Researcher: The target is a DUF433 domain-containing protein from a Poribacteria bacterium.

Target sequence: MDLRDYFDFIDDTSIRIKGHRVYIDEVLEEHLKGKAPEEILYCFKNLPLEKIYATLLYYEVNKVEIDAYLQRVRQYHEKSRQEWQTTQGPTLAIVEERNRLKKERERLIAEGKFDPILDRPAS

Starting binder: GPVDPAELARAKEIMNSMSPPRFARALDALAEAPEDPEDFDPADYEDVGLTLEQLEAVKIVWKHIKANQ

The predicted pose of the binder on its target:
């Protein structure tokens, strides 16, 4: 089994754990704060310990690439929060465009075209 | 119809109190929200790490966005 099989690679700021609306950056940020996997388990309803360990192992095997990913995610989250604070929230058009782009990337990844983090052919 | 201004203000306050990763999940929930805000059920999003209070705030914001089209 390939560790990538645990994840949906939606775009360059969104790697989601399959079957859940939990993104790996959320799990990894708790880990980087020093939480044990069992403590992380309490943070995410219905996320099994197996998938937490898969996320941690994926990080250790791909540390350089995932550290870069985490930096992009932190910058994206901060920008999104600042835009919310200055605009009182996103417009409908922005929300719809974001959803459309996420669905297109999701489709391409499900079709096995590329791994967006490693820029390589999927297995 | 328009969202009650006091209700909207409280929802925005809840949104502004979220950590940046939690706020990003709230925006993703808005992007995935059903066309009709009355069909938004916070229980369908319990697995994203947001509290029920935070998800209710997301629903109120979504109602506001749709009402202002």
């Amino acid at each position: 089994m390939d560790l990538r099989d645990y994840f949906d690679f939606i775009d360059d700021t969104s790697i989601r754990i399959k079957g859940h609306r939990v993104y790996i950056d959320e799990v990894l940020e708790e880990h980087l704060k020093g939480k044990a996997p069992e403590e992380i388990l309490y943070c995410f309803k219905n996320l099994p310990l197996e998938k937490i360990y898969a996320t941690l192992l994926y990080y250790e095997v791909n540390k350089v690439e995932i550290d870069a990913y985490l930096q992009r995610v932190r910058q994206y989250h901060e920008k999104s929060r600042q835009e919310w604070q200055t605009t009182q929230g996103p417009t409908l058009a922005i929300v719809e465009e974001r959803n459309r782009l996420k669905k297109e990337r999701e489709r391409l990844i499900a079709e096995g075209k590329f791994d967006p983090i490693l820029d390589r052919p999927a297995s | 119809g328009p969202v009650d201004p006091a209700e909207l203000a409280r929802a925005k306050e809840i949104m502004n109190s979220m950590s940046p990763p939690r706020f990003a999940r709230a925006l993703d929930a808005l992007a995935e929200a059903p066309e009709d805000p009355e069909d938004f059920d916070p229980a369908d999003y319990e697995d994203v790490g947001l509290t029920l209070e935070q998800l209710e705030a997301v629903k109120i914001v979504w109602k506001h966005i749709k009402a202002n089209q």

All structures and effects discussed here are computed, not measured.

Does Arg25Gly, in the binder's second helix, confer improved recognition of the target?

Modeller: No, predicted recognition worsens, so the start remains the reference, the best design so far. Neither version has a reliable pose, so contacts cannot explain this, though glycine may weaken the helix.

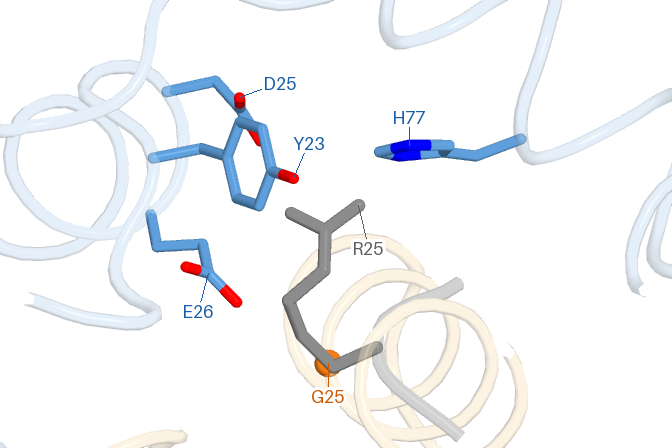
Binder Arg25Gly, with the old side chain gray, the new residue orange, and target Tyr23, Asp25, Glu26 and His77 blue. The close-ups each come from a single predicted structure, whose polar contacts are dashed; the discussion ignores those that don't recur across predictions.

Researcher: Is Val48Met, in a binder loop, likely to harm binding?

Modeller: No, it is predicted to be neutral and is not kept. Met48 rests against target Arg21, but that contact brings no clear gain.

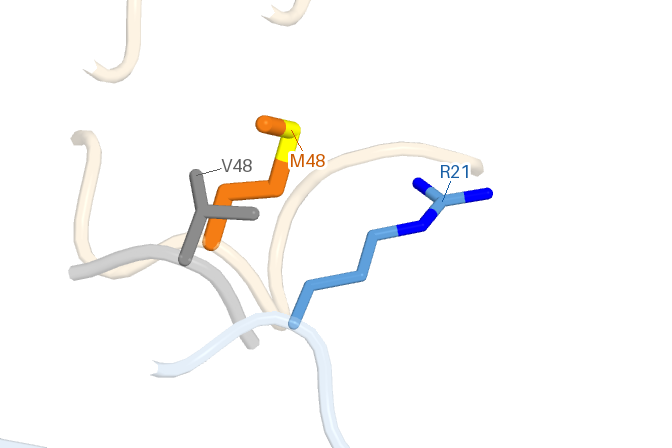
Val48Met with target Arg21.

Researcher: Would Pro21Ser, early in helix 2, make the binder better?

Modeller: Probably, yes, and it becomes the reference. The proline version has no dependable pose, whereas Ser21 hydrogen-bonds to target Asp25. Its hydroxyl, which proline lacks, may help position the helix.

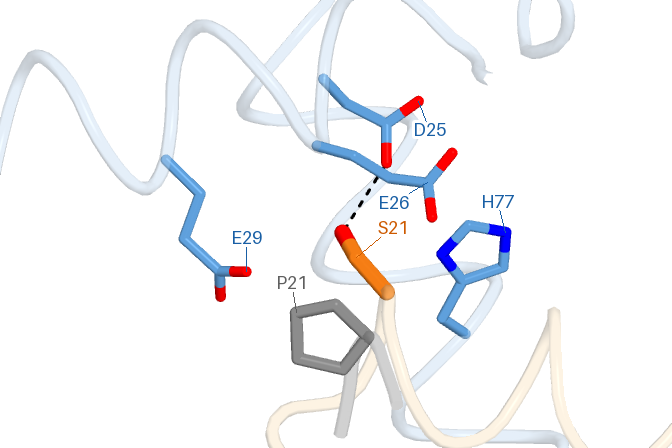
Pro21Ser with target Asp25, Glu26, Glu29 and His77.

Researcher: With Ser21 present, does Val48Met improve recognition?

Modeller: Yes, predicted recognition improves, and it is kept. Both valine and methionine lie against target Arg21, so the longer side chain may simply fit better. The benefit apparently depends on having Ser21 first.

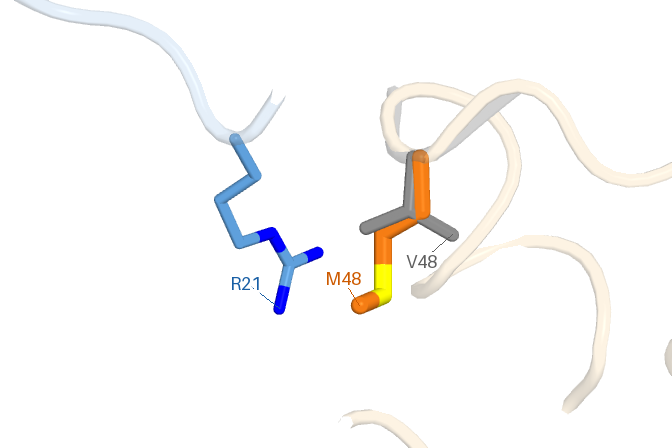
Val48Met beside target Arg21.

Researcher: Are Asn16Gly in helix 1, with Pro20Gly and Ala24Gly in helix 2, likely to harm binding?

Modeller: Yes, harm is predicted, and the reference stands. Position 16 loses its backbone hydrogen bond to target Arg81, and position 24 loses one to target Arg98. Gly20 swaps packing for a backbone bond with target His77, while binder Ser19 and Arg22 release target Glu29. The glycines may loosen the helices, but none can be blamed individually.

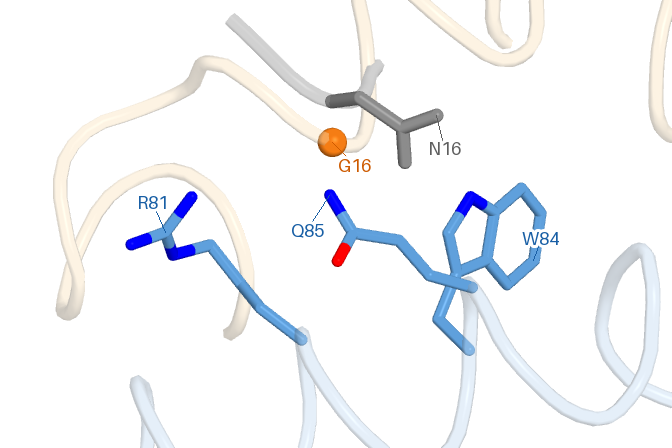
Asn16Gly with target Arg81, Trp84 and Gln85.

Researcher: Would Asp28Gln in helix 2 and Val61Met in helix 3 make the binder better?

Modeller: Probably, yes; both join the reference. Position 28 trades a salt bridge with target Arg98 for packing against target Leu101, and position 61 leaves target Pro90 to graze Trp84. The pose shifts, sacrificing some hydrogen bonds but setting binder Leu27 against target Trp84 and Ala93. That hydrophobic contact may explain the pair's gain.

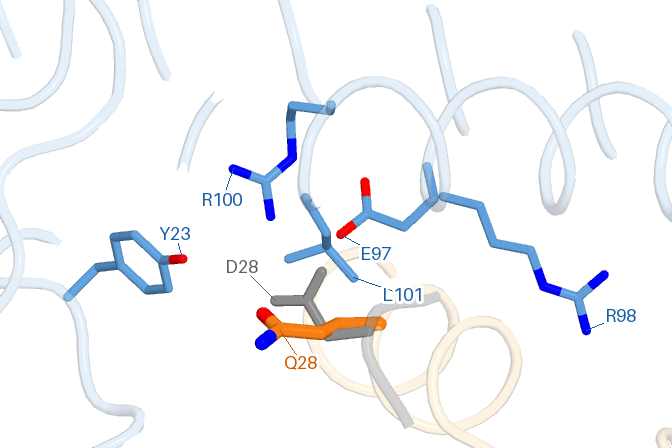
Asp28Gln with target Arg98, Arg100 and Leu101.

Researcher: At those same positions, do Gln28Ile and Met61Tyr improve recognition?

Modeller: No, predicted recognition worsens greatly, and both are dropped. Gln28 meets target Leu101 and Met61 brushes target Trp84, but the variant cannot be placed reliably, leaving the cause unclear.

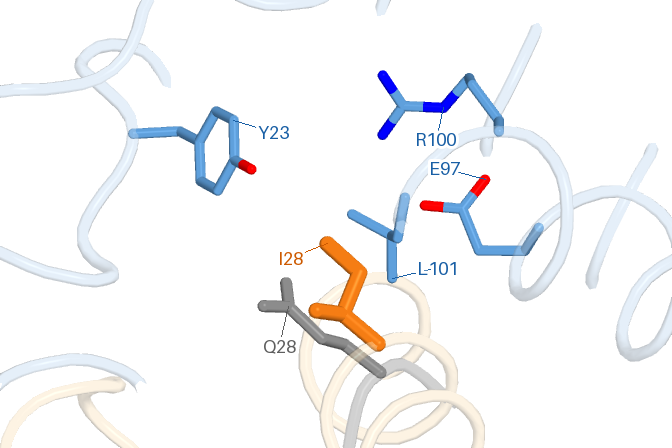
Gln28Ile with target Tyr23, Glu97, Arg100 and Leu101.

Researcher: Are Phe23Trp in helix 2 and the loop substitutions Glu46Trp and Asp47Tyr likely to be harmful?

Modeller: Yes, severe harm is predicted, so none is kept. In the reference, Phe23 sits against target Ser80, Arg81 and Trp84, while Glu46 and Asp47 form salt bridges with target Lys45 and Arg21, respectively. The variant has no trustworthy pose, perhaps partly because aromatics cannot replace those charge pairs.

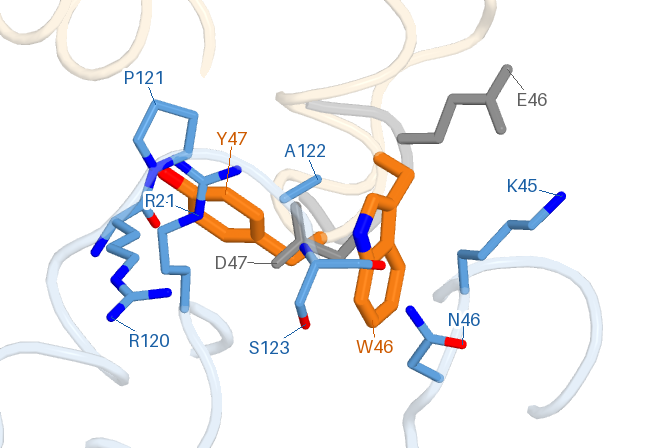
Asp47Tyr and Glu46Trp overlaid on the reference pose, with target Arg21 and Lys45.

Researcher: Would Met18Asp, in the loop before helix 2, make the binder better?

Modeller: Probably not; it looks far worse, and Met18 stays. Its backbone hydrogen-bonds to target Arg81, whereas aspartate leaves no reliable pose. A backbone contact does not explain that, though methionine may support the loop's shape.

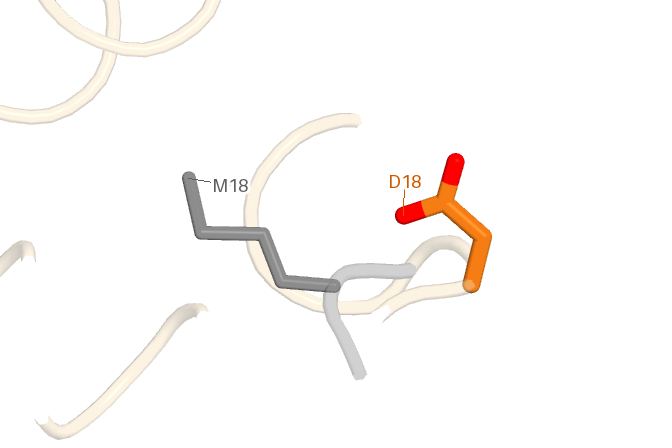
Met18Asp overlaid on the reference pose, with no target residue near enough to draw.

Researcher: Do Ser19Asp in that loop, plus Gln28Met and Ala31Ile in helix 2, improve recognition?

Modeller: No, predicted recognition falls sharply, and the reference holds. Positions 19 and 31 keep their contacts, but position 28 moves from target Leu101 to Tyr23 as the pose shifts. Binder Arg22 loses its salt bridge to target Glu30, and Phe23 leaves target Ser80, which may account for the decline.

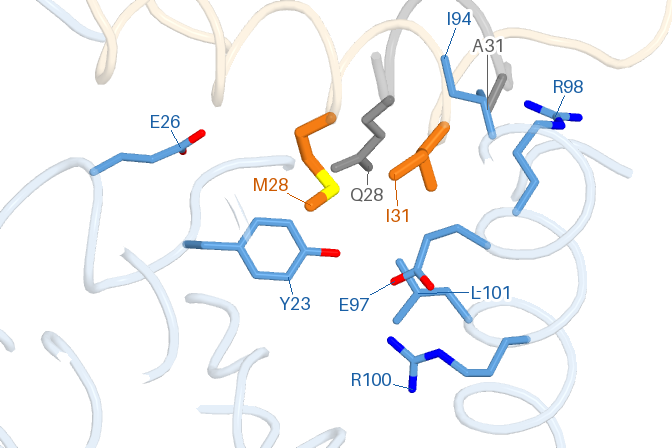
Ala31Ile and Gln28Met with target Tyr23, Glu97, Arg98 and Leu101.

Researcher: Are Asn16Ser and Ala31Arg likely to harm binding?

Modeller: Yes, the predicted harm is large, and neither is kept. Position 16 remains at the fringe. Arg31 retains alanine's backbone bond to target Arg98, adding a salt bridge to target Glu97 and a hydrogen bond to target Tyr76. Yet the binder shifts and its Arg22 loses target Glu30, suggesting that local gains disturb the wider fit.

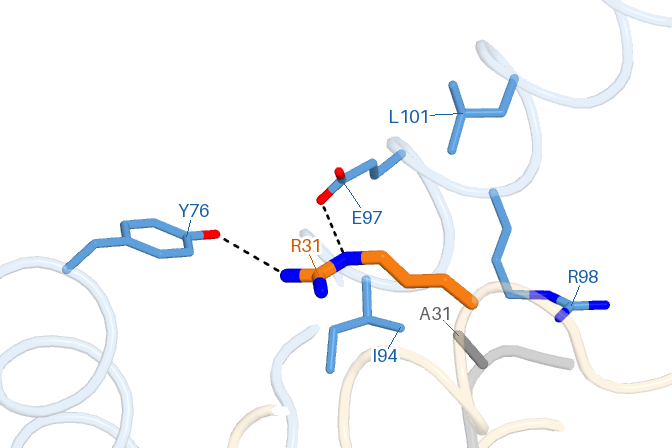
Ala31Arg with target Tyr76, Glu97 and Arg98.

Researcher: Would Ala24Asn, in helix 2, make the binder better?

Modeller: Probably not; it looks worse, so alanine stays. Both residues touch target His77, and asparagine adds a hydrogen bond to it, but binder Gln28 loses target Leu101. The larger side chain may nudge the helix out of place.

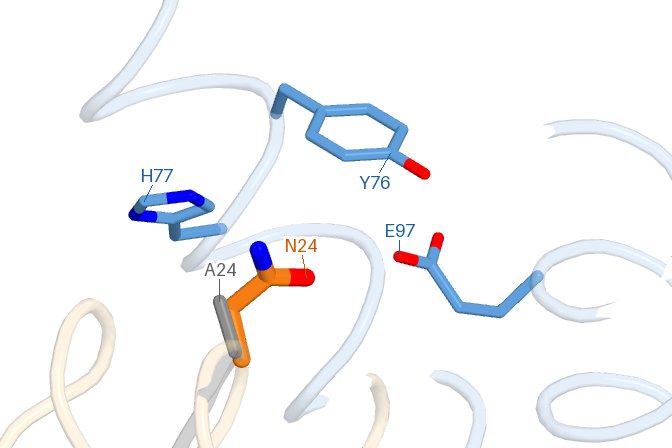
Ala24Asn with target Tyr76, His77 and Glu97.

Researcher: Do Pro20Gly and Ala29Val in helix 2, with Asp44Tyr in the following loop, improve recognition?

Modeller: Yes, predicted recognition improves, giving a new reference. Tyr44 keeps aspartate's backbone bond to target Arg21 and adds packing and a hydrogen bond with target Arg120, as suits a ring bearing a hydroxyl. Gly20 exchanges packing for a backbone bond to target His77, while position 29 still makes no lasting contact. Binder Ser21 also regains target Asp25. No single substitution can take the credit.

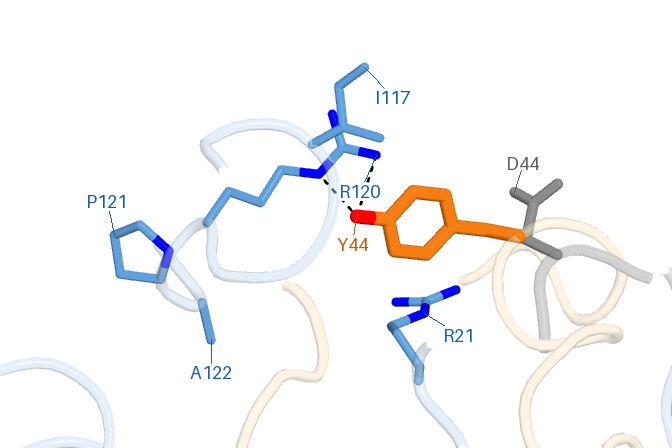
Asp44Tyr with target Arg21 and Arg120.

Researcher: Are Glu32Met in helix 2 and Glu46Ser in the loop likely to be harmful?

Modeller: Yes, they are predicted to be very harmful, and both glutamates stay. Position 32 goes from resting on target Leu101 to skimming it, and position 46 trades its salt bridge with target Lys45 for a hydrogen bond. Removing negative charge near basic target residues may be the cost.

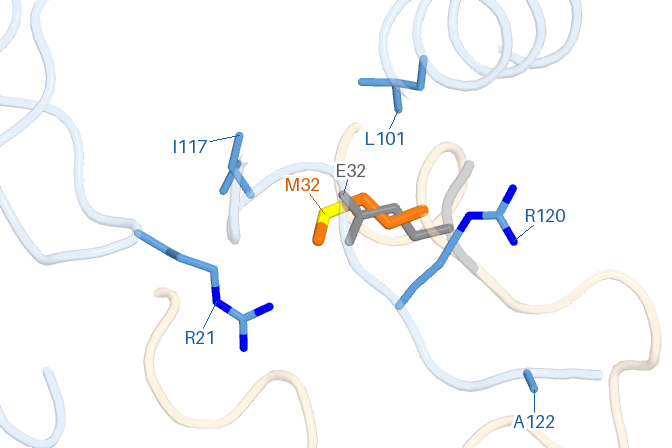
Glu32Met with target Arg21, Leu101 and Arg120.

Researcher: Would the loop substitution Asp47Gln make the binder better?

Modeller: Probably not; it looks far worse and is discarded. Asp47 forms a salt bridge with target Arg21, and with neutral glutamine no dependable pose remains. This lone substitution suggests the charge pair is an anchor.

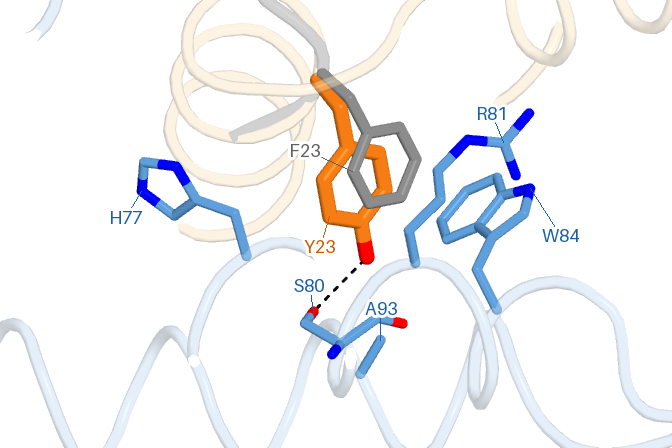
Phe23Tyr with target Ser80, Arg81 and Trp84.

Researcher: Do Ser21Thr and Ala31Trp in helix 2, with Met48Lys in the loop, improve recognition?

Modeller: The order needs correcting before that question: Phe23Tyr, in helix 2, is the step preceding Asp47Gln, against the same reference. It is predicted to be worse and is not kept. Tyr23 retains phenylalanine's packing and adds hydrogen bonds to target Ser80, but binder Arg22 leaves target Phe44 and Met61 leaves target Trp84. Accommodating the hydroxyl may disturb the fit. Asp47Gln then follows, with the large predicted loss described.

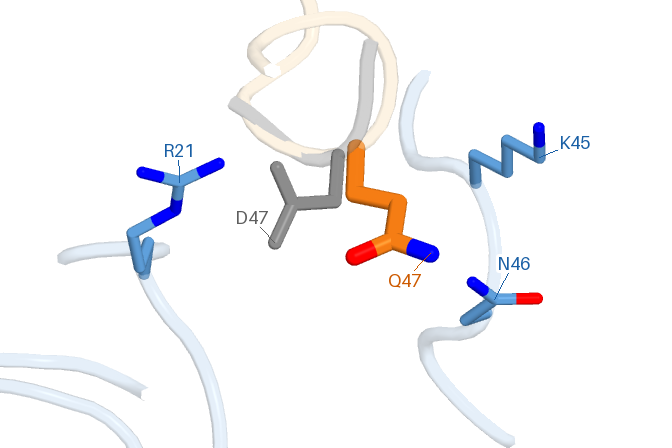
Asp47Gln overlaid on the reference pose, with target Arg21 and Lys45.

Researcher: Are Ser21Thr, Ala31Trp and Met48Lys, then, likely to harm binding?

Modeller: Yes, severe harm is predicted, and the reference stands. Ser21 hydrogen-bonds to target Asp25 and Glu29, Ala31 fits against target Glu97 and Arg98, and Met48 meets target Arg21. The variant has no reliable pose; crowding by tryptophan or repulsion between lysine and arginine could contribute.

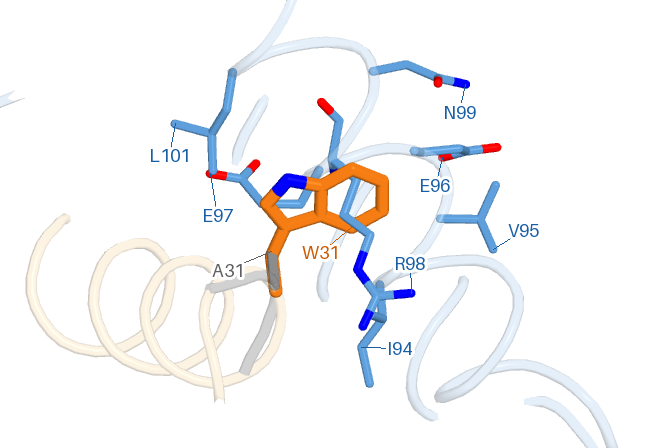
Ala31Trp overlaid on the reference pose, with target Ile94, Glu97 and Arg98.

Researcher: Would Phe23Trp and Met48Trp make the binder better?

Modeller: Probably not; it looks far worse, and neither is kept. Position 23 retains target Arg81 and Trp84 but loses Ser80. Position 48 still meets target Arg21, yet binder Tyr44 loses its backbone bond there. The larger rings may crowd their neighbours.

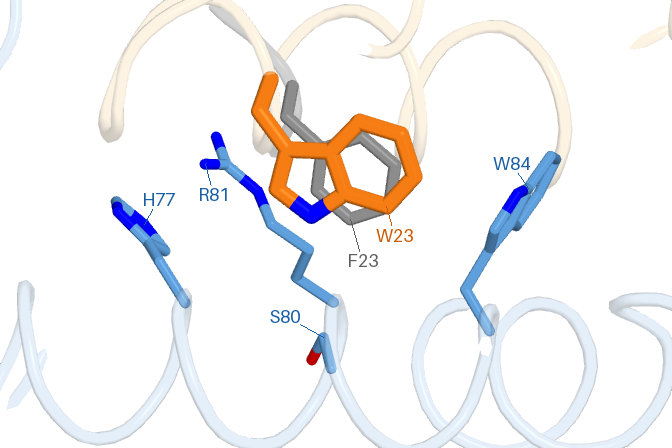
Phe23Trp with target His77, Ser80, Arg81 and Trp84.

Researcher: Which design is best overall?

Modeller: The reference carrying Pro20Gly, Pro21Ser, Asp28Gln, Ala29Val, Asp44Tyr, Val48Met and Val61Met. It is predicted to be far better than the start, with a confidently modelled interface.

Final binder: GPVDPAELARAKEIMNSMSGSRFARALQVLAEAPEDPEDFDPAYYEDMGLTLEQLEAVKIMWKHIKANQ

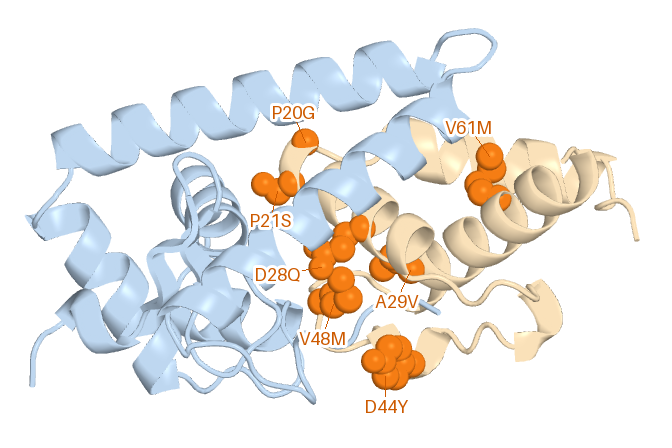
The final complex, with the target pale blue, the binder pale orange and side chains that differ from the start as orange spheres.

Researcher: What does this target want from a binder?

Modeller: Along binder helix 2, the predictions favor a small hydroxyl at 21 for target Asp25 and Glu29, and arginines at 22 and 25 for the acidic patch around target Glu26. Hydrophobic Phe23, Leu27 and Leu30, joined by Met15 and Met61, gather around target Trp84. Alanine suits positions 24 and 31, and Gln28 meets target Leu101.

In the binder's loop, they favor acids at 46 and 47 for target Lys45 and Arg21, methionine at 48 against that arginine, and tyrosine at 44 beside target Arg120.

They disfavor neutralizing Asp47, putting aspartate at 18, and enlarging positions 23, 24 or 31, although 31 changes only alongside other substitutions. An extra hydrogen bond or salt bridge is not enough if the surrounding fit suffers.